Researcher: The target is immunity protein 51 of a polymorphic toxin system from Aeromicrobium. Its site combines acidic loops with a hydrophobic stretch near the C-terminus, and the starting design is an 87-residue helical minibinder.

Target: MTDAAPFRLWTGDDAPSLVLDCGGTPVDDLVLSRQTEPNGYFWEGVLTLLDPLLADSLELDSEADMFCAYGEISSLDRARVLLEPYVLEPERMASLLDRADAEGIDLDDLADPMPVGRPTLFSRLFRRHG

Starting binder: SEELRRQLDEQERKIREVLRVLRALNFPRSYIDKAERILFYIREAKRNFDRMTERKIKEAVKGANIMLNRLANRGDRYYEEHREELQ

In silico complex, binder last:
Amino acid sequence: MTDAAPFRLWTGDDAPSLVLDCGGTPVDDLVLSRQTEPNGYFWEGVLTLLDPLLADSLELDSEADMFCAYGEISSLDRARVLLEPYVLEPERMASLLDRADAEGIDLDDLADPMPVGRPTLFSRLFRRHG
Amino acid sequence: SEELRRQLDEQERKIREVLRVLRALNFPRSYIDKAERILFYIREAKRNFDRMTERKIKEAVKGANIMLNRLANRGDRYYEEHREELQ
């Protein structure tokens, strides 16, 4: 298992980060078959579903081709341990997707942060409809 | 589709306005760098629009929304915390 670790922990700059390169995981085809993209936002959503407090404790900064989180090393390692079975084991991911469907949850929508209550400086720029 | 192209156009307008405000108020470089990266992402999606599947275009639109909303929330928090220091 150690040689096939999908996540990389970077400690070479000021802030530790946890990275998963998207595309090429054992679960990609399954996720695609469920009309969802297995992109970085999807994985942020998986983390948020599984442990919302842990997700809130990290600075999530993913892009389409990469899951990326910054935070304390212990929190990053907890996230890695939590997510790794879902990256590697299609049956575990299938069960999670079934659960999300049953609850009416779109996993890549969970990555979208909730709007602030009242408009402020930047949030006001997004008030225009459509 | 036409609707997805309109969404990308609106997203570009939004990030350009965010970037203008970040620069005018002298936000930290990391905020400006992130906004520029988001702008690049949106422009690449628009540039490649006709070569992308509808699925990939929807992914790009969703990704841009997430990044925009995240930057706006973090920027609003930073502004509230540093209001007296910012112009």

How do they meet?

Modeller: The binder's first helix covers target Leu121, Phe122, Leu125 and Phe126, while its third runs from acidic residues such as target Glu37 and Glu44 to that same hydrophobic patch. All structures here, and every verdict on binding, come from computation rather than measurement.

Researcher: The first step is p.Lys62Leu + p.Tyr79Phe. What happens?

Modeller: In the binder's third helix, Lys62 forms salt bridges with target Asp106, Asp108 and Asp109, and Tyr79 rests against target Leu121. The pair is predicted to destabilize the complex greatly, leaving no reliable binding arrangement. Putting leucine against an acidic cluster is a plausible cause, though neither mutation is isolated.

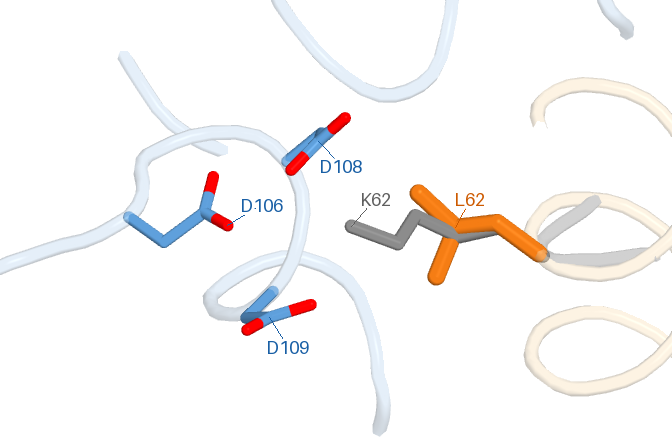
Binder p.Lys62Leu is overlaid on the earlier pose near target Asp106, Asp108 and Asp109, with the old side chain gray, the new orange and target residues blue. Here and below, any dashes link polar atoms that lie close in one sampled model; the text goes by what most predictions agree on, which may be fewer bonds.

Researcher: What about p.Phe27Trp + p.Glu59Ile?

Modeller: Binder loop residue Phe27 touches target Phe122. Binder Glu59, in the third helix, hydrogen-bonds to target Asn39 and lies near the like-charged Glu37. Strong destabilization is predicted, and the binder's placement becomes uncertain. Extra bulk or the lost hydrogen bond could be responsible.

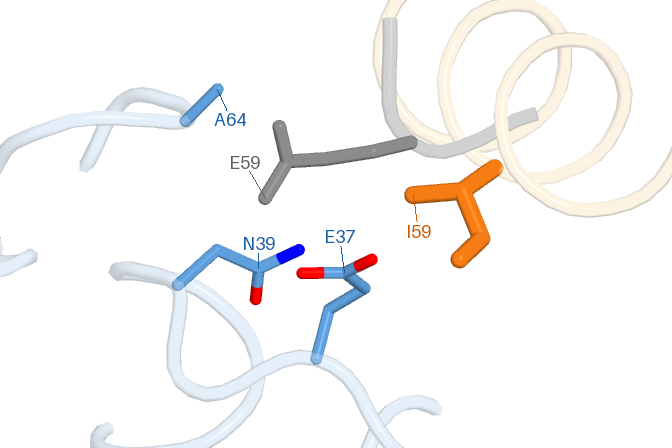
Binder p.Glu59Ile is shown with target Glu37, Asn39 and Ala64.

Researcher: And p.Tyr41Lys + p.Asp76Glu?

Modeller: Binder Tyr41, in the second helix, grazes the target's own Tyr41 and Ala64. Binder Asp76, in the third, hydrogen-bonds along target Thr120 to Ser123. This step is predicted to stabilize the complex and becomes the working design. Lys41 forms a salt bridge with target Glu63, which binder Lys34 and Arg37 now also reach, while Glu76 keeps a bond to the target Leu121 backbone. Better charge pairing may explain the gain, but either mutation could contribute.

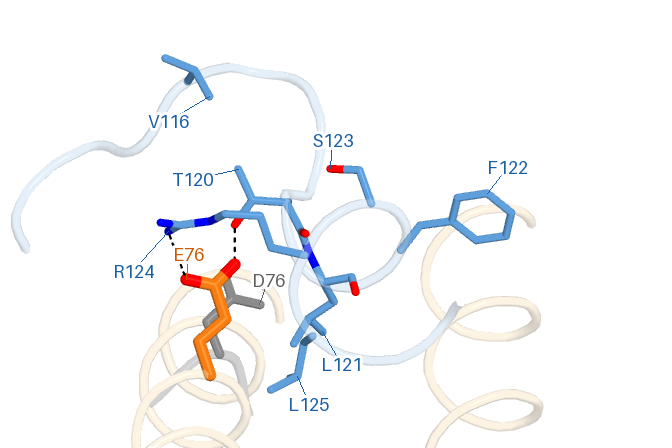
Binder p.Asp76Glu is shown beside target Thr120, Leu121, Phe122 and Ser123.

Researcher: From there, what does p.Glu59Ser + p.Ala64Asn do?

Modeller: Binder Glu59 still bonds to target Asn39 near Glu37, and binder Ala64 has no persistent contact. Predicted stability is essentially unchanged, so the working design stays. Ser59 only brushes those target residues and Asn64 engages nothing, while binder Lys56 gains a salt bridge with target Glu37. Relief of repulsion may offset the lost bond.

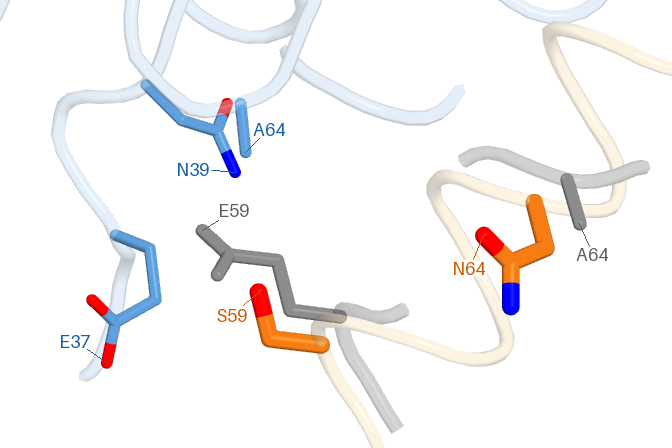
Binder p.Glu59Ser + p.Ala64Asn appears with target Glu37, Asn39 and Ala64.

Researcher: How does p.Phe27Leu + p.Ile66Asn + p.Gly75Phe fare?

Modeller: Binder Phe27 now lacks a lasting contact. In the third helix, Ile66 lies against target Tyr41 and Gly75 skims target Leu121. The trio is predicted to destabilize the complex severely. Asn66 bonds to target Asp112 and Phe75 meets target Leu121 and Phe122, but binder Lys41 loses its bridge to target Glu63. The new contacts apparently fail to repay the lost packing and charge pairing.

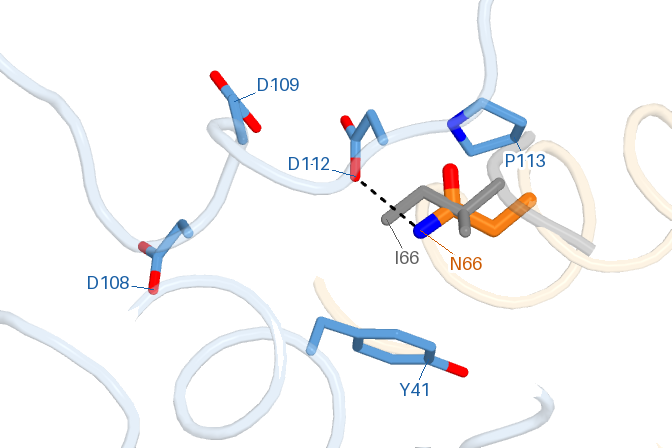
Binder p.Ile66Asn is drawn near target Tyr41, Asp112 and Pro113.

Researcher: What about p.Leu25Val + p.Glu59Asp?

Modeller: Binder Leu25, in the first helix, lightly touches target Leu125, and binder Glu59 bonds to target Asn39. Shortening both is predicted to be highly destabilizing. No dependable pose emerges, so contacts cannot explain why.

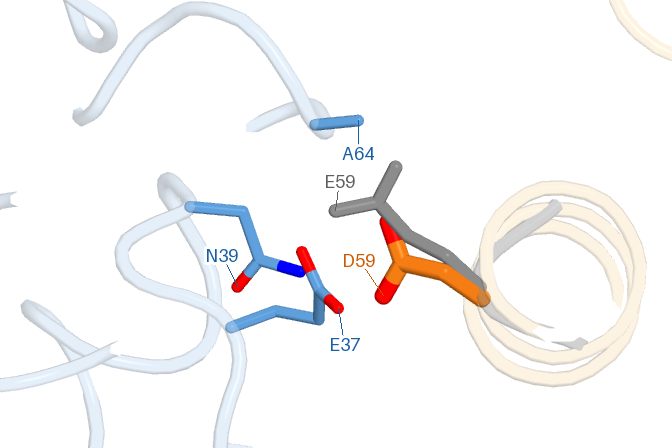
Binder p.Glu59Asp is overlaid on the earlier pose beside target Glu37, Asn39 and Ala64.

Researcher: And p.Lys34Arg + p.Glu59Lys?

Modeller: Binder Lys34, in the second helix, pairs with target Asp61 and Glu63, while binder Glu59 sits by target Glu37 and Asn39. The prediction is a large destabilization, with the docking unresolved. Adding positive charge near an acidic surface seems insufficient in itself.

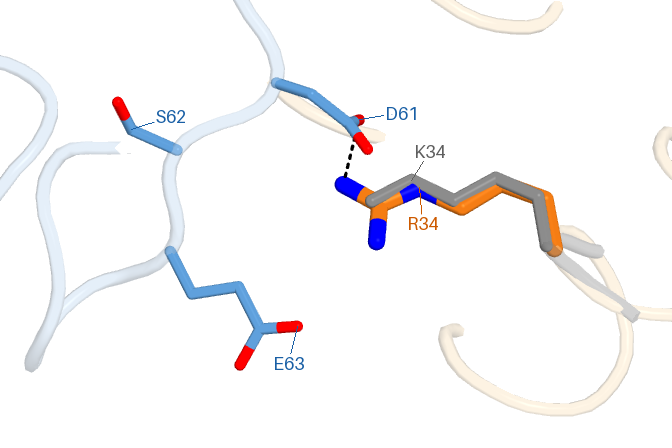
Binder p.Lys34Arg is shown with target Asp61, Ser62 and Glu63.

Researcher: What follows from p.Arg55Lys + p.Met67Ile?

Modeller: On the binder's third helix, Arg55 forms a salt bridge with target Glu37, and Met67 grazes target Tyr41, Ser62 and Glu63. These mutations are predicted to destabilize the complex sharply, and no trustworthy pose remains. Lysine's shorter reach or isoleucine's branching near the helix backbone might matter.

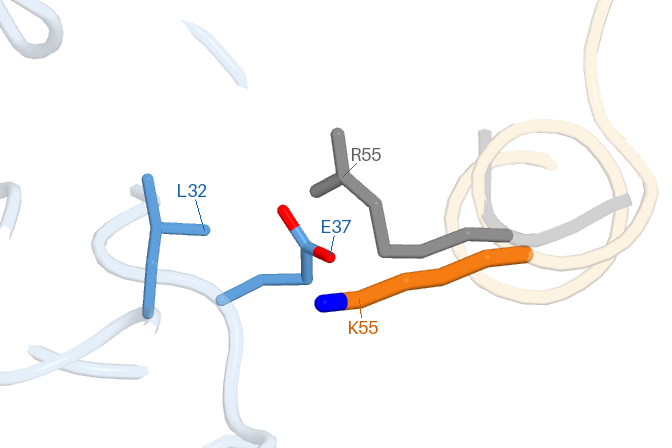
Binder p.Arg55Lys is overlaid on the earlier pose near target Leu32 and Glu37.

Researcher: How about p.Leu25Tyr + p.Gly63Tyr + p.Arg74Tyr?

Modeller: Binder Leu25 and Gly63 brush target Leu125 and Tyr41, respectively. Binder Arg74 pairs with target Glu59 and Asp61 and bonds to the Leu60 backbone. The complex is predicted to be greatly destabilized, without a clear binding geometry. Tyrosine cannot replace those salt bridges, and a ring at position 63 may crowd the interface.

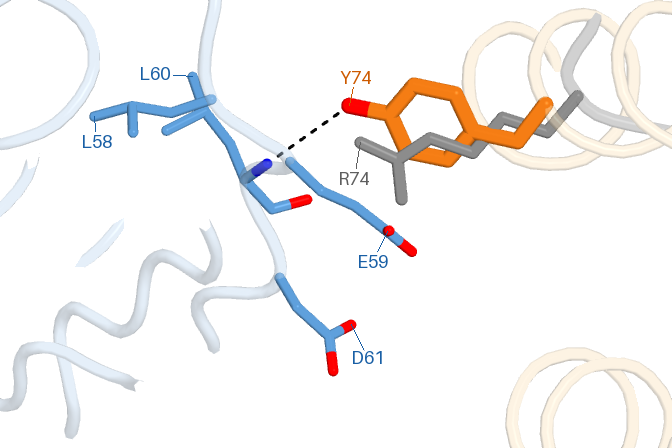
Binder p.Arg74Tyr appears beside target Leu58, Glu59, Leu60 and Asp61.

Researcher: And p.Arg20Gln + p.Arg55Leu?

Modeller: Binder Arg20, in the first helix, has no regular target partner, whereas Arg55 pairs with target Glu37. Heavy destabilization is predicted. Gln20 stays unengaged and Leu55 scarcely reaches Glu37. That lost salt bridge is the likeliest cause, although others form elsewhere.

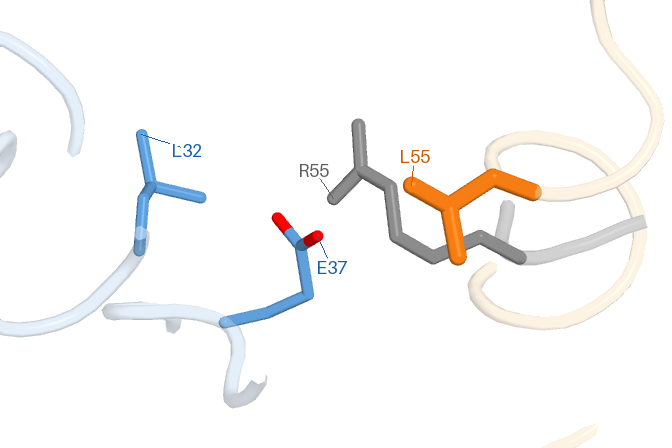
Binder p.Arg55Leu is drawn with target Leu32 and Glu37.

Researcher: What does p.Arg55Lys + p.Arg70Leu do?

Modeller: Binder Arg55 pairs with target Glu37. Farther along the helix, Arg70 bridges to target Glu44 and bonds to the Leu60 backbone. This step is predicted to destabilize the complex strongly, with no settled placement. Leucine can make neither of Arg70's polar interactions, though p.Arg55Lys may share the blame.

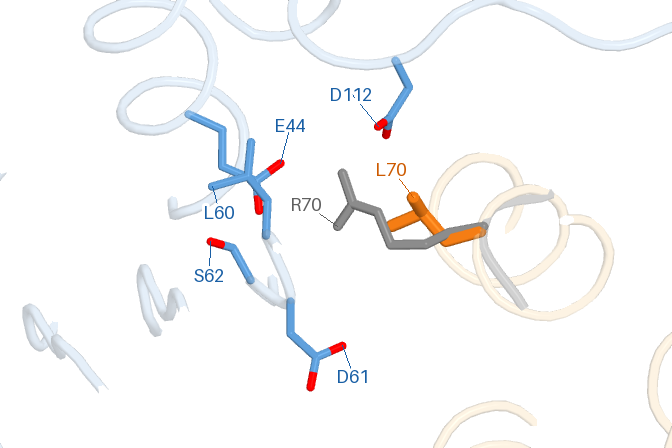
Binder p.Arg70Leu is overlaid on the earlier pose near target Glu44, Leu60 and Ser62.

Researcher: What about p.Gly63Val + p.Ile66Trp?

Modeller: Binder Gly63 and Ile66 both face target Tyr41, the glycine just touching it. Enlarging both is predicted to destabilize the complex severely. The pose is uncertain, but crowding around that tyrosine is a reasonable guess.

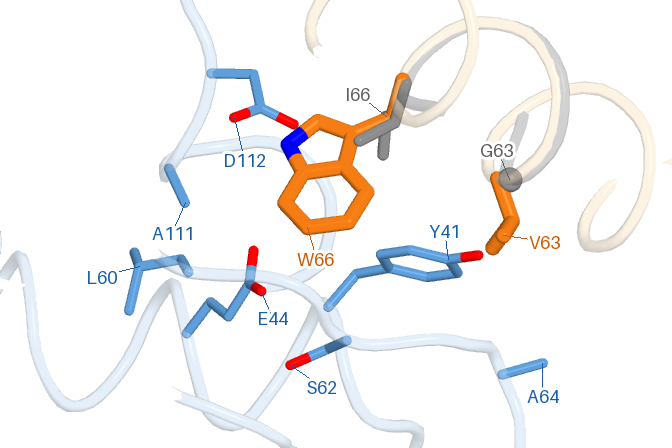
Binder p.Gly63Val + p.Ile66Trp is overlaid on the earlier pose near target Tyr41, Glu44 and Ala111.

Researcher: And p.Asn69Ile + p.Arg83Lys?

Modeller: Neither of these third-helix residues holds a steady target contact in the working design. The pair is predicted to stabilize the complex and is carried forward. Ile69 nestles against target Pro113, Met114, Pro115 and Phe126, while Lys83 remains unengaged. Binder Val18 also gains contact with target Leu125. Filling a nonpolar patch with isoleucine probably supplies the benefit, though it is not tested alone.

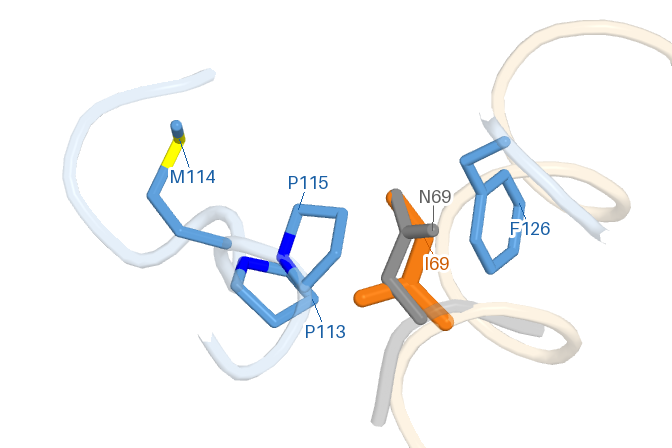
Binder p.Asn69Ile is shown with target Pro113, Met114, Pro115 and Phe126.

Researcher: How does p.Glu59Ser + p.Met67Asp fare?

Modeller: Binder Glu59 bonds to target Asn39, and Met67 now leans on target Glu63. A large destabilization is predicted. Ser59 touches target Glu37 and Asp67 hydrogen-bonds to target Tyr41, while binder Lys62 trades its links to target Asp108 and Asp112 for Asp106. In this setting, a carboxylate near the acidic loop may cost more than its bond returns.

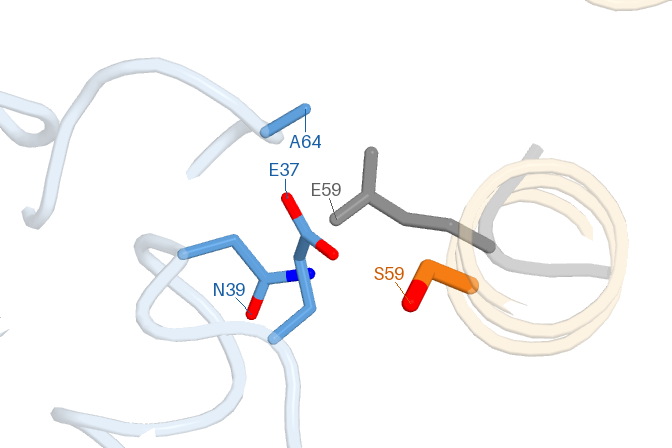
Binder p.Glu59Ser appears with target Glu37, Asn39 and Ala64.

Researcher: What about p.Arg70Ser + p.Glu76Arg?

Modeller: Binder Arg70 pairs with target Glu44, and Glu76 bonds to the backbone of target Thr120, Leu121 and Phe122. Replacing them is predicted to destabilize the complex greatly, and no credible pose results. Serine cannot keep the salt bridge, and arginine's side chain cannot accept bonds from backbone amides, so two anchors probably disappear.

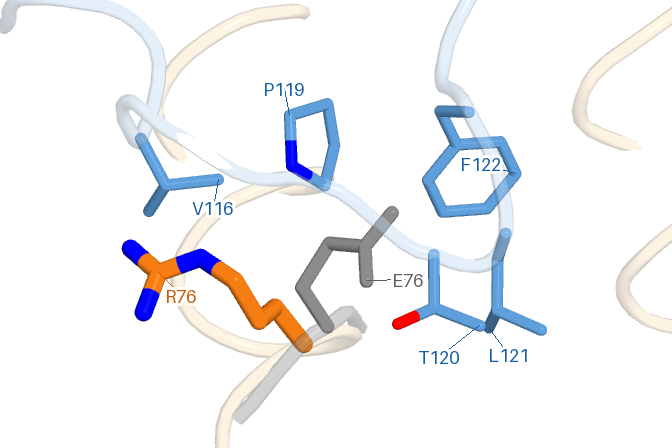
Binder p.Glu76Arg is overlaid on the earlier pose beside target Thr120, Leu121 and Phe122.

Researcher: And p.Lys34Ala + p.Arg37Met?

Modeller: Both second-helix residues form salt bridges with target Glu63, and Lys34 also reaches target Asp61. The change is predicted to be strongly destabilizing. Neither replacement keeps a lasting contact, and binder Met67 loses Glu63 too, suggesting that this loop needs positive partners.

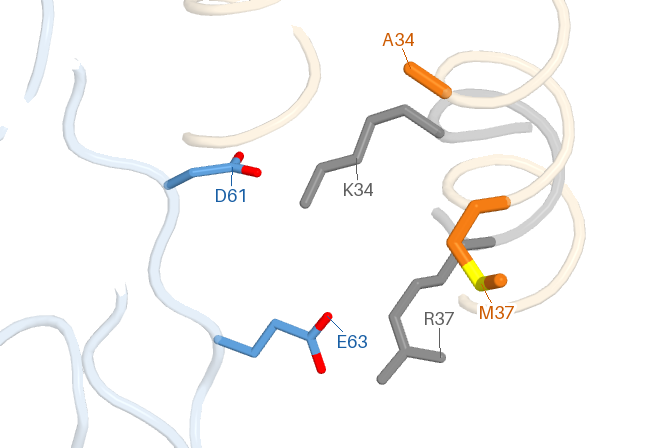
Binder p.Lys34Ala + p.Arg37Met is drawn with target Asp61 and Glu63.

Researcher: What comes of p.Glu59Asp + p.Leu68Trp + p.Ile69Thr?

Modeller: Binder Glu59 bonds to target Asn39, Leu68 grazes target Phe126, and Ile69 covers target Pro113 to Pro115 and Phe126. Together the mutations are predicted to destabilize the complex sharply. Trp68 reaches target Leu125 and Phe126, but Thr69 retains only Pro113, and Asp59 loses the bond while staying near target Glu37. Those losses plausibly outweigh the tryptophan's packing.

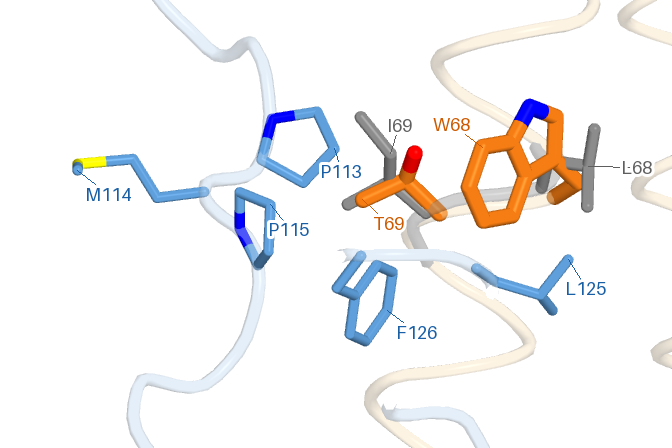
Binder p.Leu68Trp + p.Ile69Thr appears with target Pro113, Met114, Pro115, Leu125 and Phe126.

Researcher: And p.Glu59Ser + p.Ile66Leu + p.Met67Asp?

Modeller: Binder Glu59 bonds to target Asn39, Ile66 touches target Tyr41, Asp112 and Pro113, and Met67 rests on target Glu63. This combination is predicted to stabilize the complex and becomes the working design. The pose shifts: Ser59 bonds to target Glu37, Leu66 sits against target Tyr41, and Asp67 bonds to that tyrosine and the target Ala64 backbone, despite nearby Glu63. Only p.Ile66Leu separates this from the unfavorable p.Glu59Ser + p.Met67Asp, so leucine makes the difference in this background. Its shape may let the polar pair settle into place.

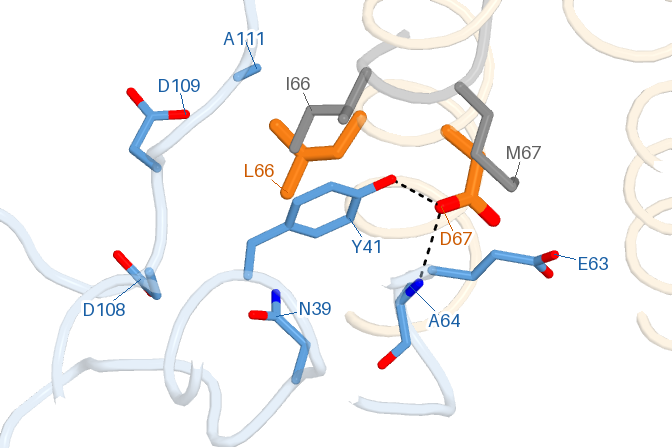
Binder p.Ile66Leu + p.Met67Asp is shown near target Asn39, Tyr41, Glu63 and Ala64.

Researcher: Which design is best overall?

Modeller: That one, carrying p.Tyr41Lys + p.Glu59Ser + p.Ile66Leu + p.Met67Asp + p.Asn69Ile + p.Asp76Glu + p.Arg83Lys. Its complex is predicted to be far more stable than the starting one, with a confidently modelled interface.

Final binder: SEELRRQLDEQERKIREVLRVLRALNFPRSYIDKAERILFKIREAKRNFDRMTERKIKSAVKGANLDLIRLANRGERYYEEHKEELQ

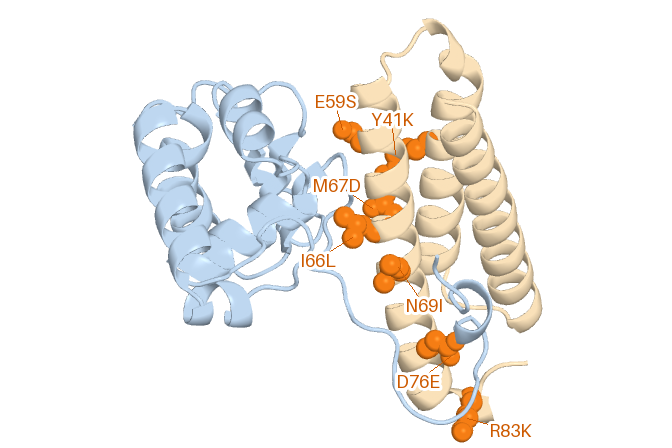
The whole final complex shows the target in pale blue and the binder in pale orange, with side chains that differ from the start as orange spheres.

Researcher: So what does this target want from a binder?

Modeller: The predictions favor positive side chains at binder positions 34, 37 and 41, facing target Asp61, Glu63 and Asp65. They also favor keeping binder Lys62, Arg70 and Arg74 against target Asp108, Glu44 and Asp61, respectively. Nonpolar surfaces from binder Val18, Val21, Leu22, Leu25, Phe27, Ala72 and Tyr79 cover target Leu121, Phe122 and Phe126, while a carboxylate at binder position 76 holds the neighboring backbone.

Around target Tyr41, binder Ser59 and Asp67 are favored when accompanied by Leu66. Binder Ile69 and Arg55 look useful in earlier steps, although neither keeps a steady contact in the final pose.

The predictions argue against removing the charged anchors, putting bulky groups at binder positions 63 and 66, or placing aspartate at 59. Because every step combines mutations, these warnings apply most firmly to the combinations tried.